The antibody Fv covers a patch at the N-terminal end of a putative Zn-dependent protease from Actinomycetes. The surface takes in the start of the chain, one face of the first helix and an acidic stretch of the next, with hydrophobic side chains lying among the charged ones. All structures and binding outcomes described here are computed predictions rather than measurements.

Target sequence: MDTLLLEFERGRMYFEAKDYIGAARVLAEVVEAAPEQTGARLLLARAYYHSAQLRRAEAELRRVLERDPADTYACLLLGRTLQRQNRHREAQPYLRMHAAMTGAPESYGSSGSSGASGSSGASGDAAPA

Starting Fv: VH: QVQLQESGPGLVKPSETLSLTCTVSGFSINYQYWHWVRQAPGKGLEWLGVIIVNGKTYYNTPFTSRLTISVDTSKNQFSLKLSSVTAADTAVYYCARLFFRKGLHWGQGTLVTVSS VL: EIVLTQSPDFQSVTPKEKVTITCRASQSVVKYFHWYQQKPDQSPKLLIKHATTLVSGIPSRFSGSGSGTDFTLTINSLEAEDAATYYCQQDYNVPLTFGQGTKLEIK

Folding the sequences together gives this model.
């Protein structure tokens, strides 16, 4: 049995226990060892997102979208990651892409003409499983 | 800084159960893979098995019927039981941690002699 | 199961000379391969991780090379304190496996 699967399972256990810093630490090593494994990279991005390491989350999500520009979940989470950084104009294309692919309504802040009214930092968690 | 220390009886009678405990200090036992390895006198190293804190275990094939590895998170300890021992089970027993496929970090080792 | 075969089993060497120990894996372990030194009555000590990376605190006379299936530990200018048994080990797959060991003695 490949020991990398054990390390991925360990990273997921940290994540399920809501130790997102611990999860990110383990999963970063998993992604380094198998950079093509989109599932591990997505979980790493979620761990960074939930631990407020938003630049790191953004970087991993962009790598997912480089391999698969139509990854609906990566579009959603990247859009939300940018929103949490108050980068609402940059978030809009990804949230619109997600909405178009899933038939869902466009996400929060899509109507933000200036994007500067700063009450919008509230919803960063509960990215779908 | 992380220290692993094996403890338990140094002498076990044939057909009885060998029981050892590894105490982990300087680091939490939670969400780690904890290993047991043994070395018969003058012989090589033999991997026995591994446990993660959720209780999931993987045992080396020769030991699947006799080996039990367990964890006690309240004491930051994990344990080994090897049933139906013979003289062939006389060895130095090591607990160890595997860190990100970067090799084992070893405890001090404890000799267990199986003799009547 | 990945079998590791070391060579030689035993070597007696003059101080300050170069020592080479080889290890062959029955299938590729990529770089998930490590070298340990074990002195009498001590636990194994990690010398080299990932085939080539010298562990902090280990003297620079130790080096490792190889990838995949063929690996080499080199000791340049052997010192008396290097008398020990050396083990290769892989953690690419479970069960974790070790080479049979190479006992190194100083003349």
């Amino acid at each position: 049995m490949d020991t990398l699967l054990l390390e991925f399972e360990r990273g997921r256990m940290y994540f399920e226990a809501k130790d997102y810093i611990g999860a990110a630490r383990v999963l970063a090593e998993v992604v380094e060892a198998a950079p093509e494994q989109t599932g591990a990279r997505l979980l790493l991005a979620r761990a960074y997102y939930h631990s407020a390491q938003l630049r790191r989350a953004e970087a991993e999500l962009r790598r997912v979208l480089e391999r698969d520009p139509a990854d609906t979940y990566a579009c959603l989470l990247l859009g939300r990651t940018l929103q949490r950084q108050n980068r609402h104009r940059e978030a809009q294309p990804y949230l619109r892409m997600h909405a178009a692919m899933t038939g869902a309504p466009e996400s929060y802040g899509s109507s933000g003409s200036s994007g500067a009214s700063g009450s919008s930092g509230a919803s960063g968690d509960a990215a779908p499983a | 800084q992380v220290q692993l220390q094996e403890s338990g009886p140094g002498l076990v009678k044939p057909s009885e159960t060998l029981s050892l405990t590894c105490t982990v200090s300087g680091f939490s036992i939670n969400y780690q893979y904890w290993h047991w390895v043994r070395q018969a006198p003058g012989k090589g190293l033999e991997w026995l098995g591994v446990i993660i804190v959720n209780g999931k275990t993987y045992y080396n094939t020769p030991f699947t019927s006799r080996l039990t590895i367990s964890v006690d998170t309240s004491k930051n300890q994990f344990s080994l039981k090897l049933s139906s021992v013979t003289a062939a089970d006389t060895a130095v027993y090591y607990c160890a941690r595997l860190f990100f496929r970067k090799g084992l970090h070893w405890g001090q080792g404890t000799l267990v002699t199986v003799s009547s | 199961e990945i079998v590791l075969t070391q060579s030689p089993d035993f070597q007696s060497v003059t101080p300050k000379e170069k020592v080479t120990i080889t290890c062959r894996a029955s299938q590729s372990v990529v770089k998930y391969f490590h070298w340990y030194q074990q002195k009498p009555d001590q636990s194994p000590k990690l010398l080299i991780k990932h085939a080539t990376t010298l562990v902090s605190g280990i003297p620079s006379r130790f080096s490792g090379s190889g990838s995949g299936t063929d690996f080499t530990l080199t000791i340049n200018s052997l010192e008396a304190e290097d008398a020990a048994t050396y083990y290769c080990q892989q953690d690419y797959n479970v069960p974790l496996t070790f080479g049979q060991g190479t006992k190194l003695e100083i003349k």

HC and LC mark the antibody's heavy and light chains, each numbered sequentially rather than by an antibody scheme; residues without a chain label belong to the target. At the outset, CDR-H1 and CDR-H2 lie along the first helix from Leu6 to Ala17, CDR-H3 reaches from Asp2 across to Glu29, and CDR-L3 holds Met1 and Thr3 largely through its backbone. Each design is made from, and compared with, the best so far, called the parent sequence.

## Design 1: LC position 91

LC Asp91Asn scores about level with the parent sequence and is not kept. Both residues hydrogen-bond to Thr3 through their backbone, which may be why removing the charge matters little. HC Tyr33 picks up contacts with Glu7, without evident benefit.

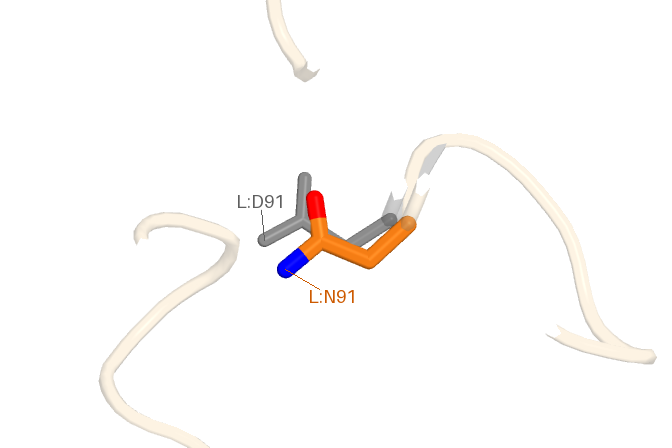
LC Asp91Asn, with the old side chain gray and the new one orange; target residues, blue in these close-ups, are too distant to appear here. Dashes in these pictures mark polar contacts in a single prediction; only those that persist from model to model count as bonds in the text.

## Design 2: HC position 54

With HC Asn54Val, the modelled interaction gets stronger, and this becomes the parent sequence. The asparagine in CDR-H2 rests against Met13, whereas the valine only grazes it. A nonpolar side chain is a reasonable neighbour for methionine, but so faint a contact does not explain the gain.

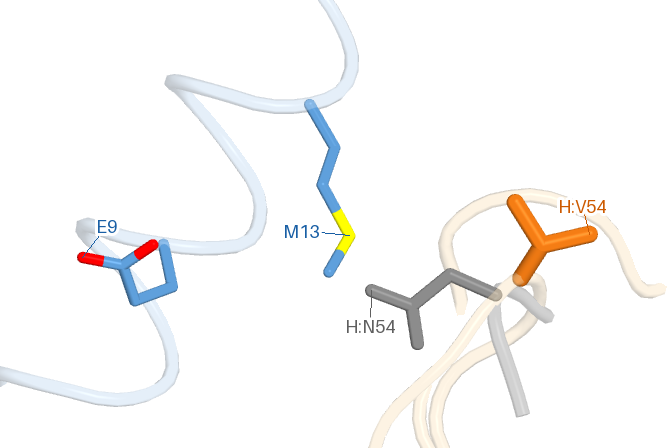
HC Asn54Val beside target Glu9 and Met13.

## Design 3: HC positions 30 and 99

HC Asn30Ser/Phe99Arg scores above the parent sequence, and both replacements are carried forward. Neither position has a steady target contact beforehand, and afterwards only the serine brushes Tyr14.

The larger change is next door in CDR-H3. HC Arg101 leaves Asp2, Thr3 and Leu4 and forms a salt bridge with Glu32, while HC Phe100 gains Ala33. The benefit may come from the loop settling toward the acidic second helix, though it cannot be assigned to either replacement alone.

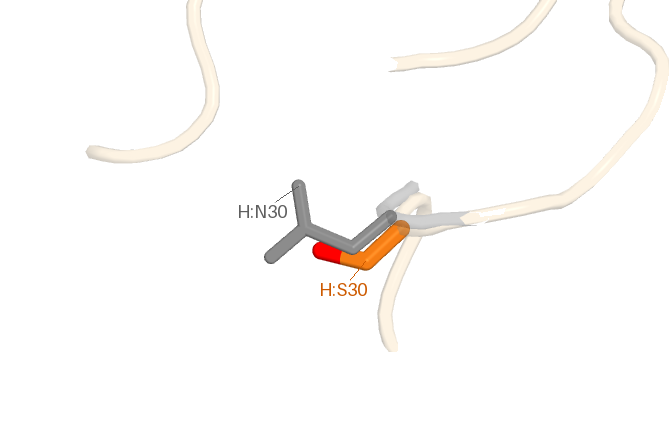
HC Asn30Ser, with no target residue near enough to be drawn.

## Design 4: HC position 54

The reversal HC Val54Asn leaves the modelled interaction essentially unchanged, so the valine stays. Either side chain lies against Met13 in this background. The earlier advantage of valine therefore seems to depend on the surrounding sequence.

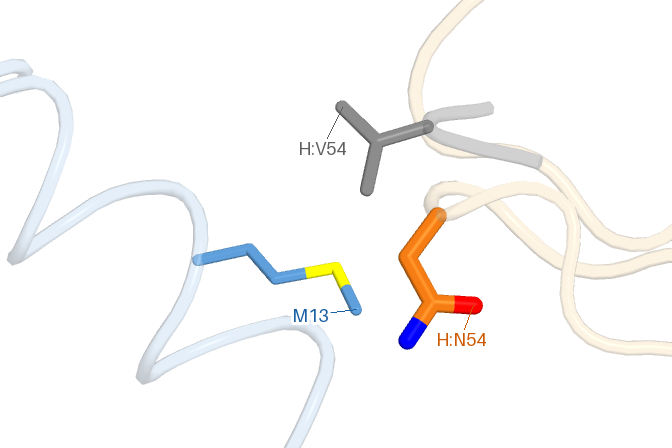
HC Val54Asn next to target Met13.

## Design 5: HC 53 and LC 91

HC Val53Pro/LC Asp91Tyr scores about the same as the parent sequence, which is retained. Neither valine nor proline makes a lasting target contact here, and the new tyrosine keeps the backbone hydrogen bond to Thr3. HC Tyr33 loses its hold on Glu7, but as in design 1, the outcome does not follow those contacts.

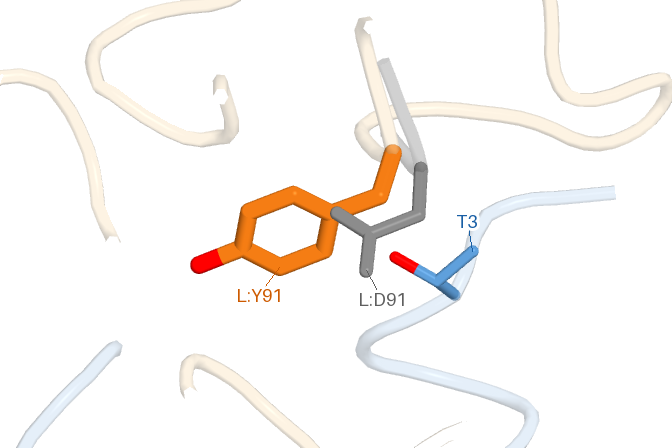
LC Asp91Tyr next to target Thr3.

## Design 6: HC positions 33 and 100

HC Tyr33Met/Phe100Asp weakens the modelled interaction and is dropped. Methionine still lies against Leu6, Glu7 and Arg10, but lacks the tyrosine's hydrogen bonds to the Glu7 side chain and the backbone of Leu6 and Glu7.

The aspartate gives up the phenyl ring's packing with Leu4, Glu7, Glu29 and Ala33. It gains a salt bridge to Arg10 at the price of placing a negative charge near Glu7, and HC Arg101 moves from Glu32 back to the target's N terminus. Either replacement could account for the loss.

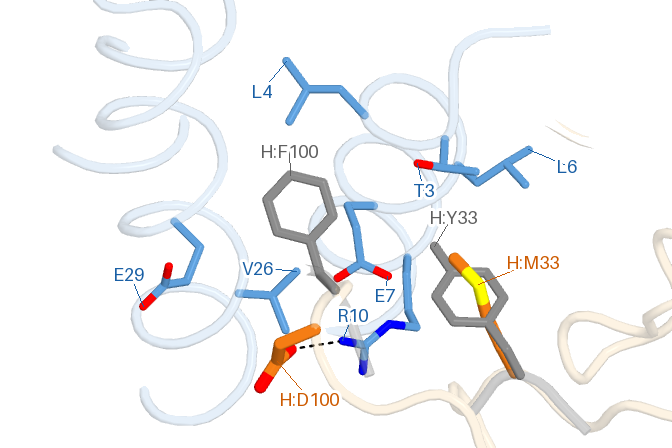
HC Tyr33Met/Phe100Asp among target residues including Leu4, Leu6, Glu7, Arg10 and Glu29.

## Design 7: HC positions 31 and 101

HC Tyr31Arg/Arg101Phe scores far below the parent sequence and is discarded. In the parent, HC Tyr31 lies across Met13 and Tyr14 with a backbone hydrogen bond to Arg10, and HC Arg101 pairs with Glu29 and Glu32. The variant cannot be placed reliably on the target, so its contacts are unknown. Disturbing the hold on both helices at once is a plausible cause.

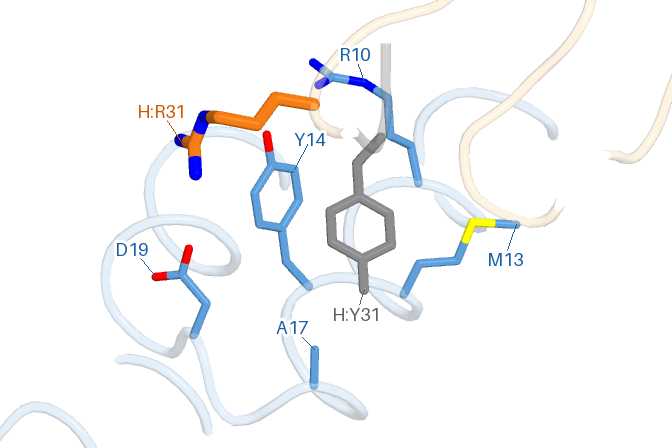
HC Tyr31Arg, with the variant laid onto the earlier design's pose near target Arg10, Met13, Tyr14, Ala17 and Asp19.

## Design 8: HC positions 30, 33 and 101

With HC Ser30Asn/Tyr33Asp/Arg101Leu, the modelled interaction gets weaker, and the parent sequence stands. HC position 30 skims Tyr14 either way. The aspartate trades the tyrosine's packing and hydrogen bonds for a like charge beside Glu7, while the leucine loses both of the arginine's salt bridges and scarcely reaches Ala33. HC Tyr31 also slips off Met13. A poorer charge match to the target's glutamates probably contributes.

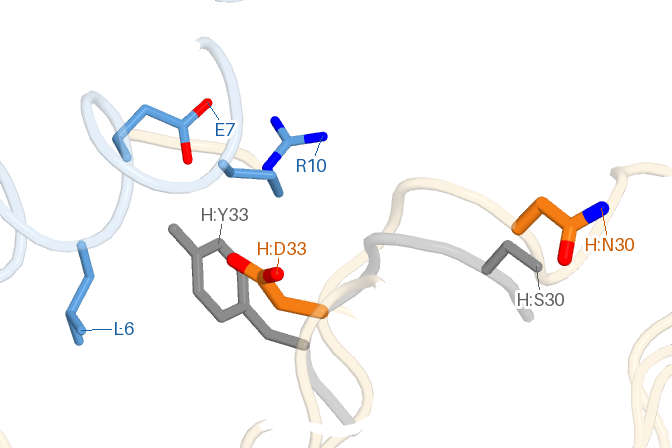
HC Ser30Asn/Tyr33Asp with target Leu6, Glu7 and Arg10.

## Design 9: HC 53 and LC 95

HC Val53Pro/LC Pro95Ser scores above the parent sequence and takes its place. Where the valine had no steady contact, HC Pro53 now sits against Arg10 and Met13. LC position 95 stays off the target, but its neighbour LC Val94 gains a backbone hydrogen bond to Thr3 and packing with Leu6. HC Arg101 adds packing with Glu32, while HC Tyr33 and HC Tyr58 lose theirs with Glu7 and Leu6, respectively.

The same HC proline makes no steady contact in design 5. Removing the LC proline may let CDR-L3 adjust so that both loops fit, although the serine is not tested alone.

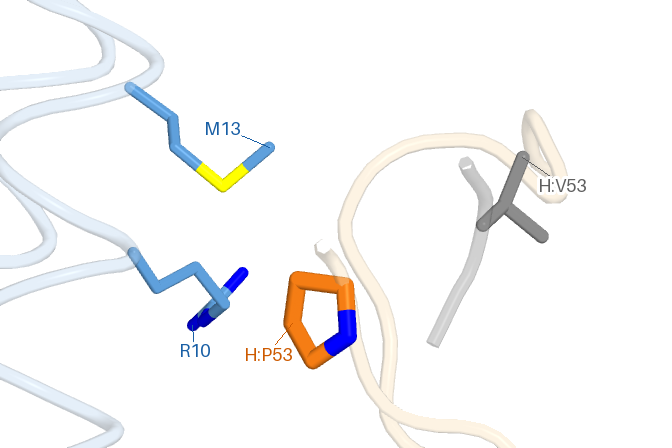
HC Val53Pro by target Arg10 and Met13, with the old binder laid onto the new pose.

## Design 10: HC 54, LC 91 and 93

HC Val54Asn/LC Asp91Tyr/LC Asn93Lys strengthens the modelled interaction, and all three replacements enter the parent sequence. LC position 93 exchanges packing with Met1 for a salt bridge to Asp2 and a backbone hydrogen bond to Thr3. LC Tyr91 keeps its backbone bond to Thr3 and now leans on that residue too, while HC Asn54 only brushes Met13.

Elsewhere, LC Tyr32 reaches Ala33, HC Tyr33 regains its packing with Glu7, and HC Arg101 loses its salt bridge to Glu32. A more positive CDR-L3 plausibly suits Asp2, but the individual contributions are not separated.

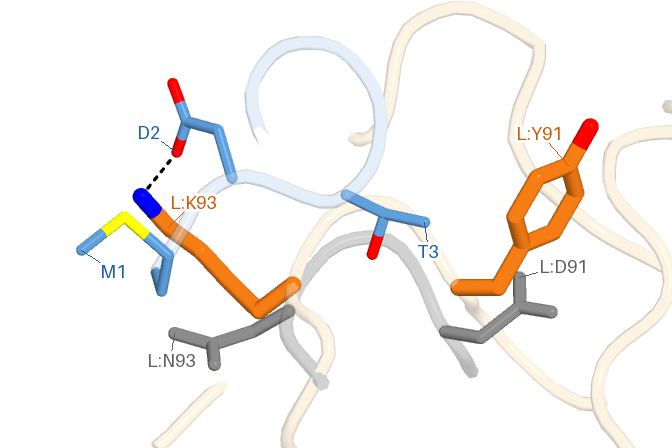
LC Asp91Tyr/Asn93Lys alongside target Met1, Asp2 and Thr3.

## Design 11: HC positions 53 and 101

With HC Pro53Val/Arg101Phe, the modelled interaction gets much weaker, and neither replacement is kept. Valine retains Met13 but loses Arg10, and LC Tyr91 no longer packs against Thr3. The phenylalanine lies on Glu29, Glu32 and Ala33 but cannot replace the arginine's salt bridge to Glu29. This suggests that filling the space is not enough beside two carboxylates, though losing the proline may also count.

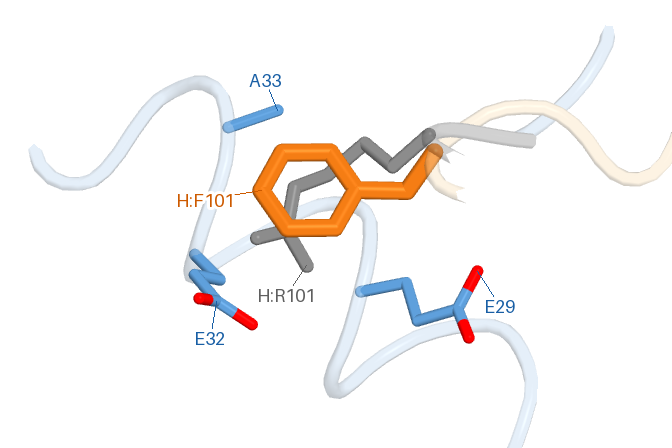
HC Arg101Phe facing target Glu29, Glu32 and Ala33.

## Design 12: HC position 100

The single replacement HC Phe100Ile scores far below the parent sequence and is set aside. Phenylalanine spans both helices, touching Thr3, Leu4 and Glu7 on one and Glu29 and Ala33 on the other. Isoleucine reaches only Thr3 and Glu7. LC Tyr91 loses its packing with Thr3, and a renewed salt bridge from HC Arg101 to Glu32 does not compensate.

Here the loss traces to one side chain. Since both residues are hydrophobic, the ring's reach and flat shape are probably what matter.

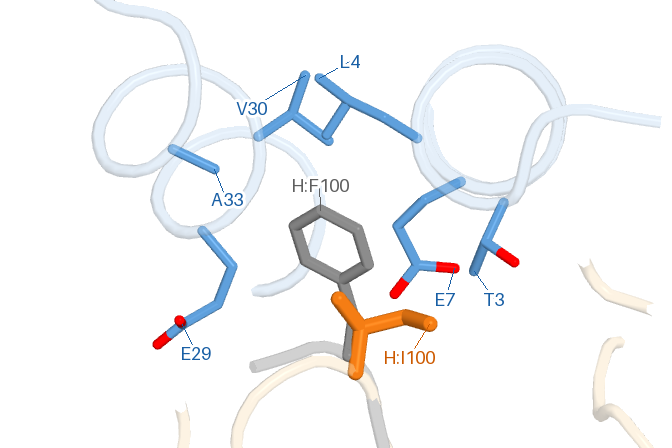
HC Phe100Ile amid target Thr3, Leu4, Glu7, Glu29, Val30 and Ala33.

## Design 13: HC 53, LC 91 and 92

HC Pro53Thr/LC Tyr91Lys/LC Tyr92Thr greatly weakens the modelled interaction, so the parent sequence remains. Both LC positions keep their backbone hydrogen bonds to Thr3, but the lysine lacks the tyrosine's packing there. HC Thr53 loses the proline's contacts with Arg10 and Met13, and both HC Arg101 and LC Tyr32 come away from Ala33. Despite a few new contacts elsewhere, the scattered loss of packing seems the likeliest explanation.

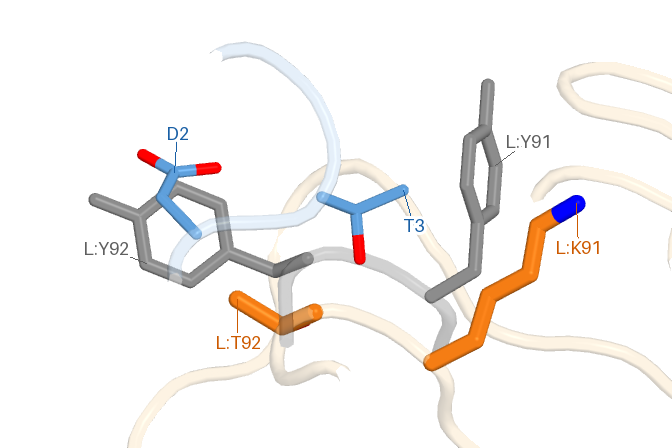
LC Tyr91Lys/Tyr92Thr near target Asp2 and Thr3.

## Design 14: HC positions 33 and 53

HC Tyr33Trp/Pro53Ser scores below the parent sequence and is not carried forward. Tryptophan rests on Thr3 and Leu6, losing Glu7, Arg10 and all the tyrosine's hydrogen bonds. Serine keeps Arg10 but not Met13. The larger ring seems unable to reproduce the fit of the phenol, although the serine may share responsibility.

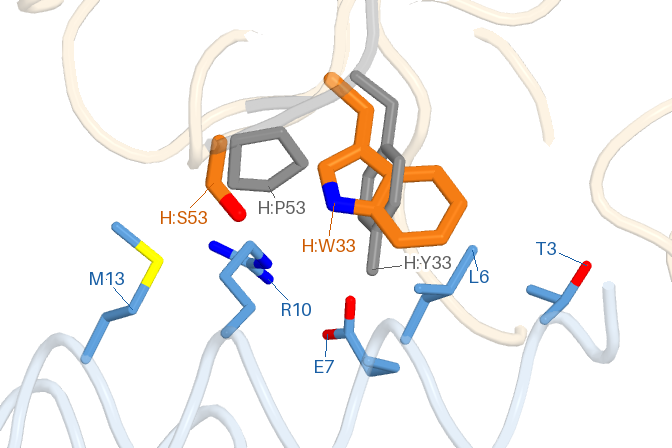
HC Tyr33Trp/Pro53Ser with target Thr3, Leu6, Glu7, Arg10 and Met13.

## Design 15: HC 31, LC 91 and 93

For HC Tyr31Arg/LC Tyr91Asp/LC Lys93Ser, the modelled interaction gets far weaker, and the parent sequence is retained. The Fv adopts a different pose, in which the backbone at LC position 91 bonds to Arg10 instead of Thr3. Neither the arginine nor the serine finds a steady partner, so the packing with Met13 and Tyr14 and the salt bridge to Asp2 made from those positions are gone. Losing anchors at both ends of the patch may be what lets the Fv shift.

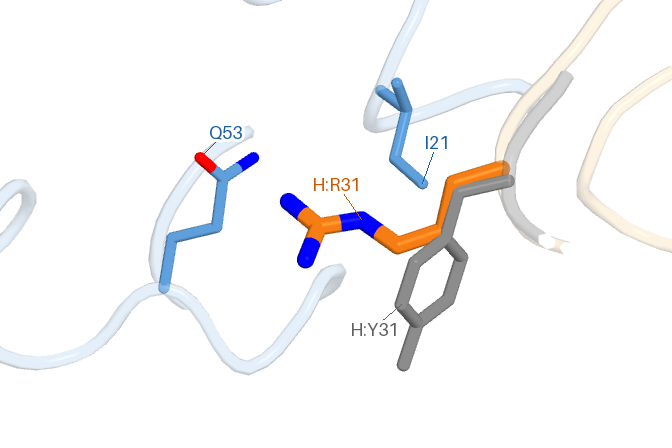
HC Tyr31Arg near target Ile21 and Gln53, with the old binder laid onto the new pose.

## Design 16: HC positions 33 and 101

HC Tyr33Gly/Arg101Glu scores below the parent sequence and is dropped. Glycine has no side chain to offer Leu6, Glu7 or Arg10, and the glutamate swaps a salt bridge with Glu29 for probable repulsion from Glu32. The losses spread, as HC Gln32 lets go of Tyr14, HC Pro53 of Arg10 and LC Tyr32 of Ala33.

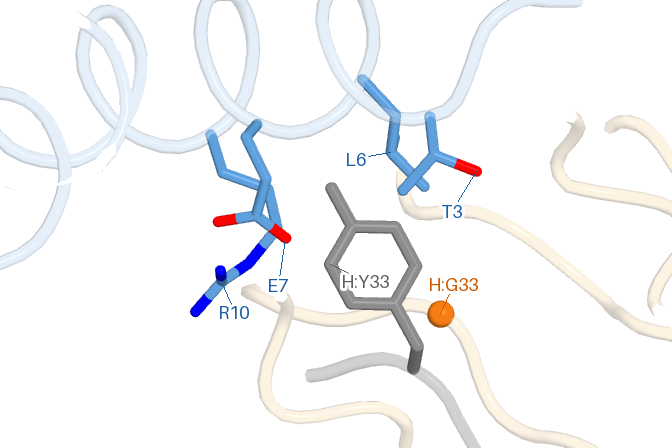
HC Tyr33Gly opposite target Thr3, Leu6, Glu7 and Arg10.

## The resulting Fv

Design 10 is the best overall, scoring far above the start with a confidently predicted interface. It differs from the starting Fv by HC Asn30Ser/Val53Pro/Phe99Arg and LC Asp91Tyr/Asn93Lys/Pro95Ser.

Final Fv: VH: QVQLQESGPGLVKPSETLSLTCTVSGFSISYQYWHWVRQAPGKGLEWLGVIIPNGKTYYNTPFTSRLTISVDTSKNQFSLKLSSVTAADTAVYYCARLRFRKGLHWGQGTLVTVSS VL: EIVLTQSPDFQSVTPKEKVTITCRASQSVVKYFHWYQQKPDQSPKLLIKHATTLVSGIPSRFSGSGSGTDFTLTINSLEAEDAATYYCQQYYKVSLTFGQGTKLEIK

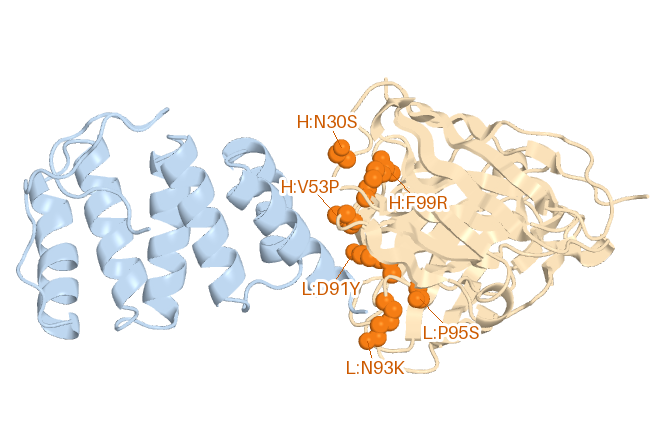
The whole final complex, with the target pale blue, the binder pale orange and the side chains that differ from the start as orange spheres.

## What this target wants

The predictions most clearly favor phenylalanine at HC position 100, where its ring bridges the two helices. Beside it, they favor positive side chains facing the acidic second helix, with HC Arg101 and HC Lys102 both pairing with Glu29.

Along the first helix, the favored arrangement has HC Tyr31 over Met13 and Tyr14, HC Gln32 hydrogen-bonded to Tyr14, and HC Tyr33 combining packing with hydrogen bonds at Leu6 and Glu7. A compact proline at HC position 53 fits against Arg10 and Met13 when accompanied by LC Ser95, while HC position 54 accepts asparagine or valine. At the target's N terminus, CDR-L3 works largely through backbone hydrogen bonds, supplemented by LC Tyr91 against Thr3 and LC Lys93 opposite Asp2.

The predictions disfavor isoleucine at HC position 100, acidic residues near Glu7 or Glu32, and designs that give up HC Tyr31, HC Tyr33 or HC Arg101. Only the first of these is tested alone; the others are inferred from combined replacements that consistently score below their parent sequence.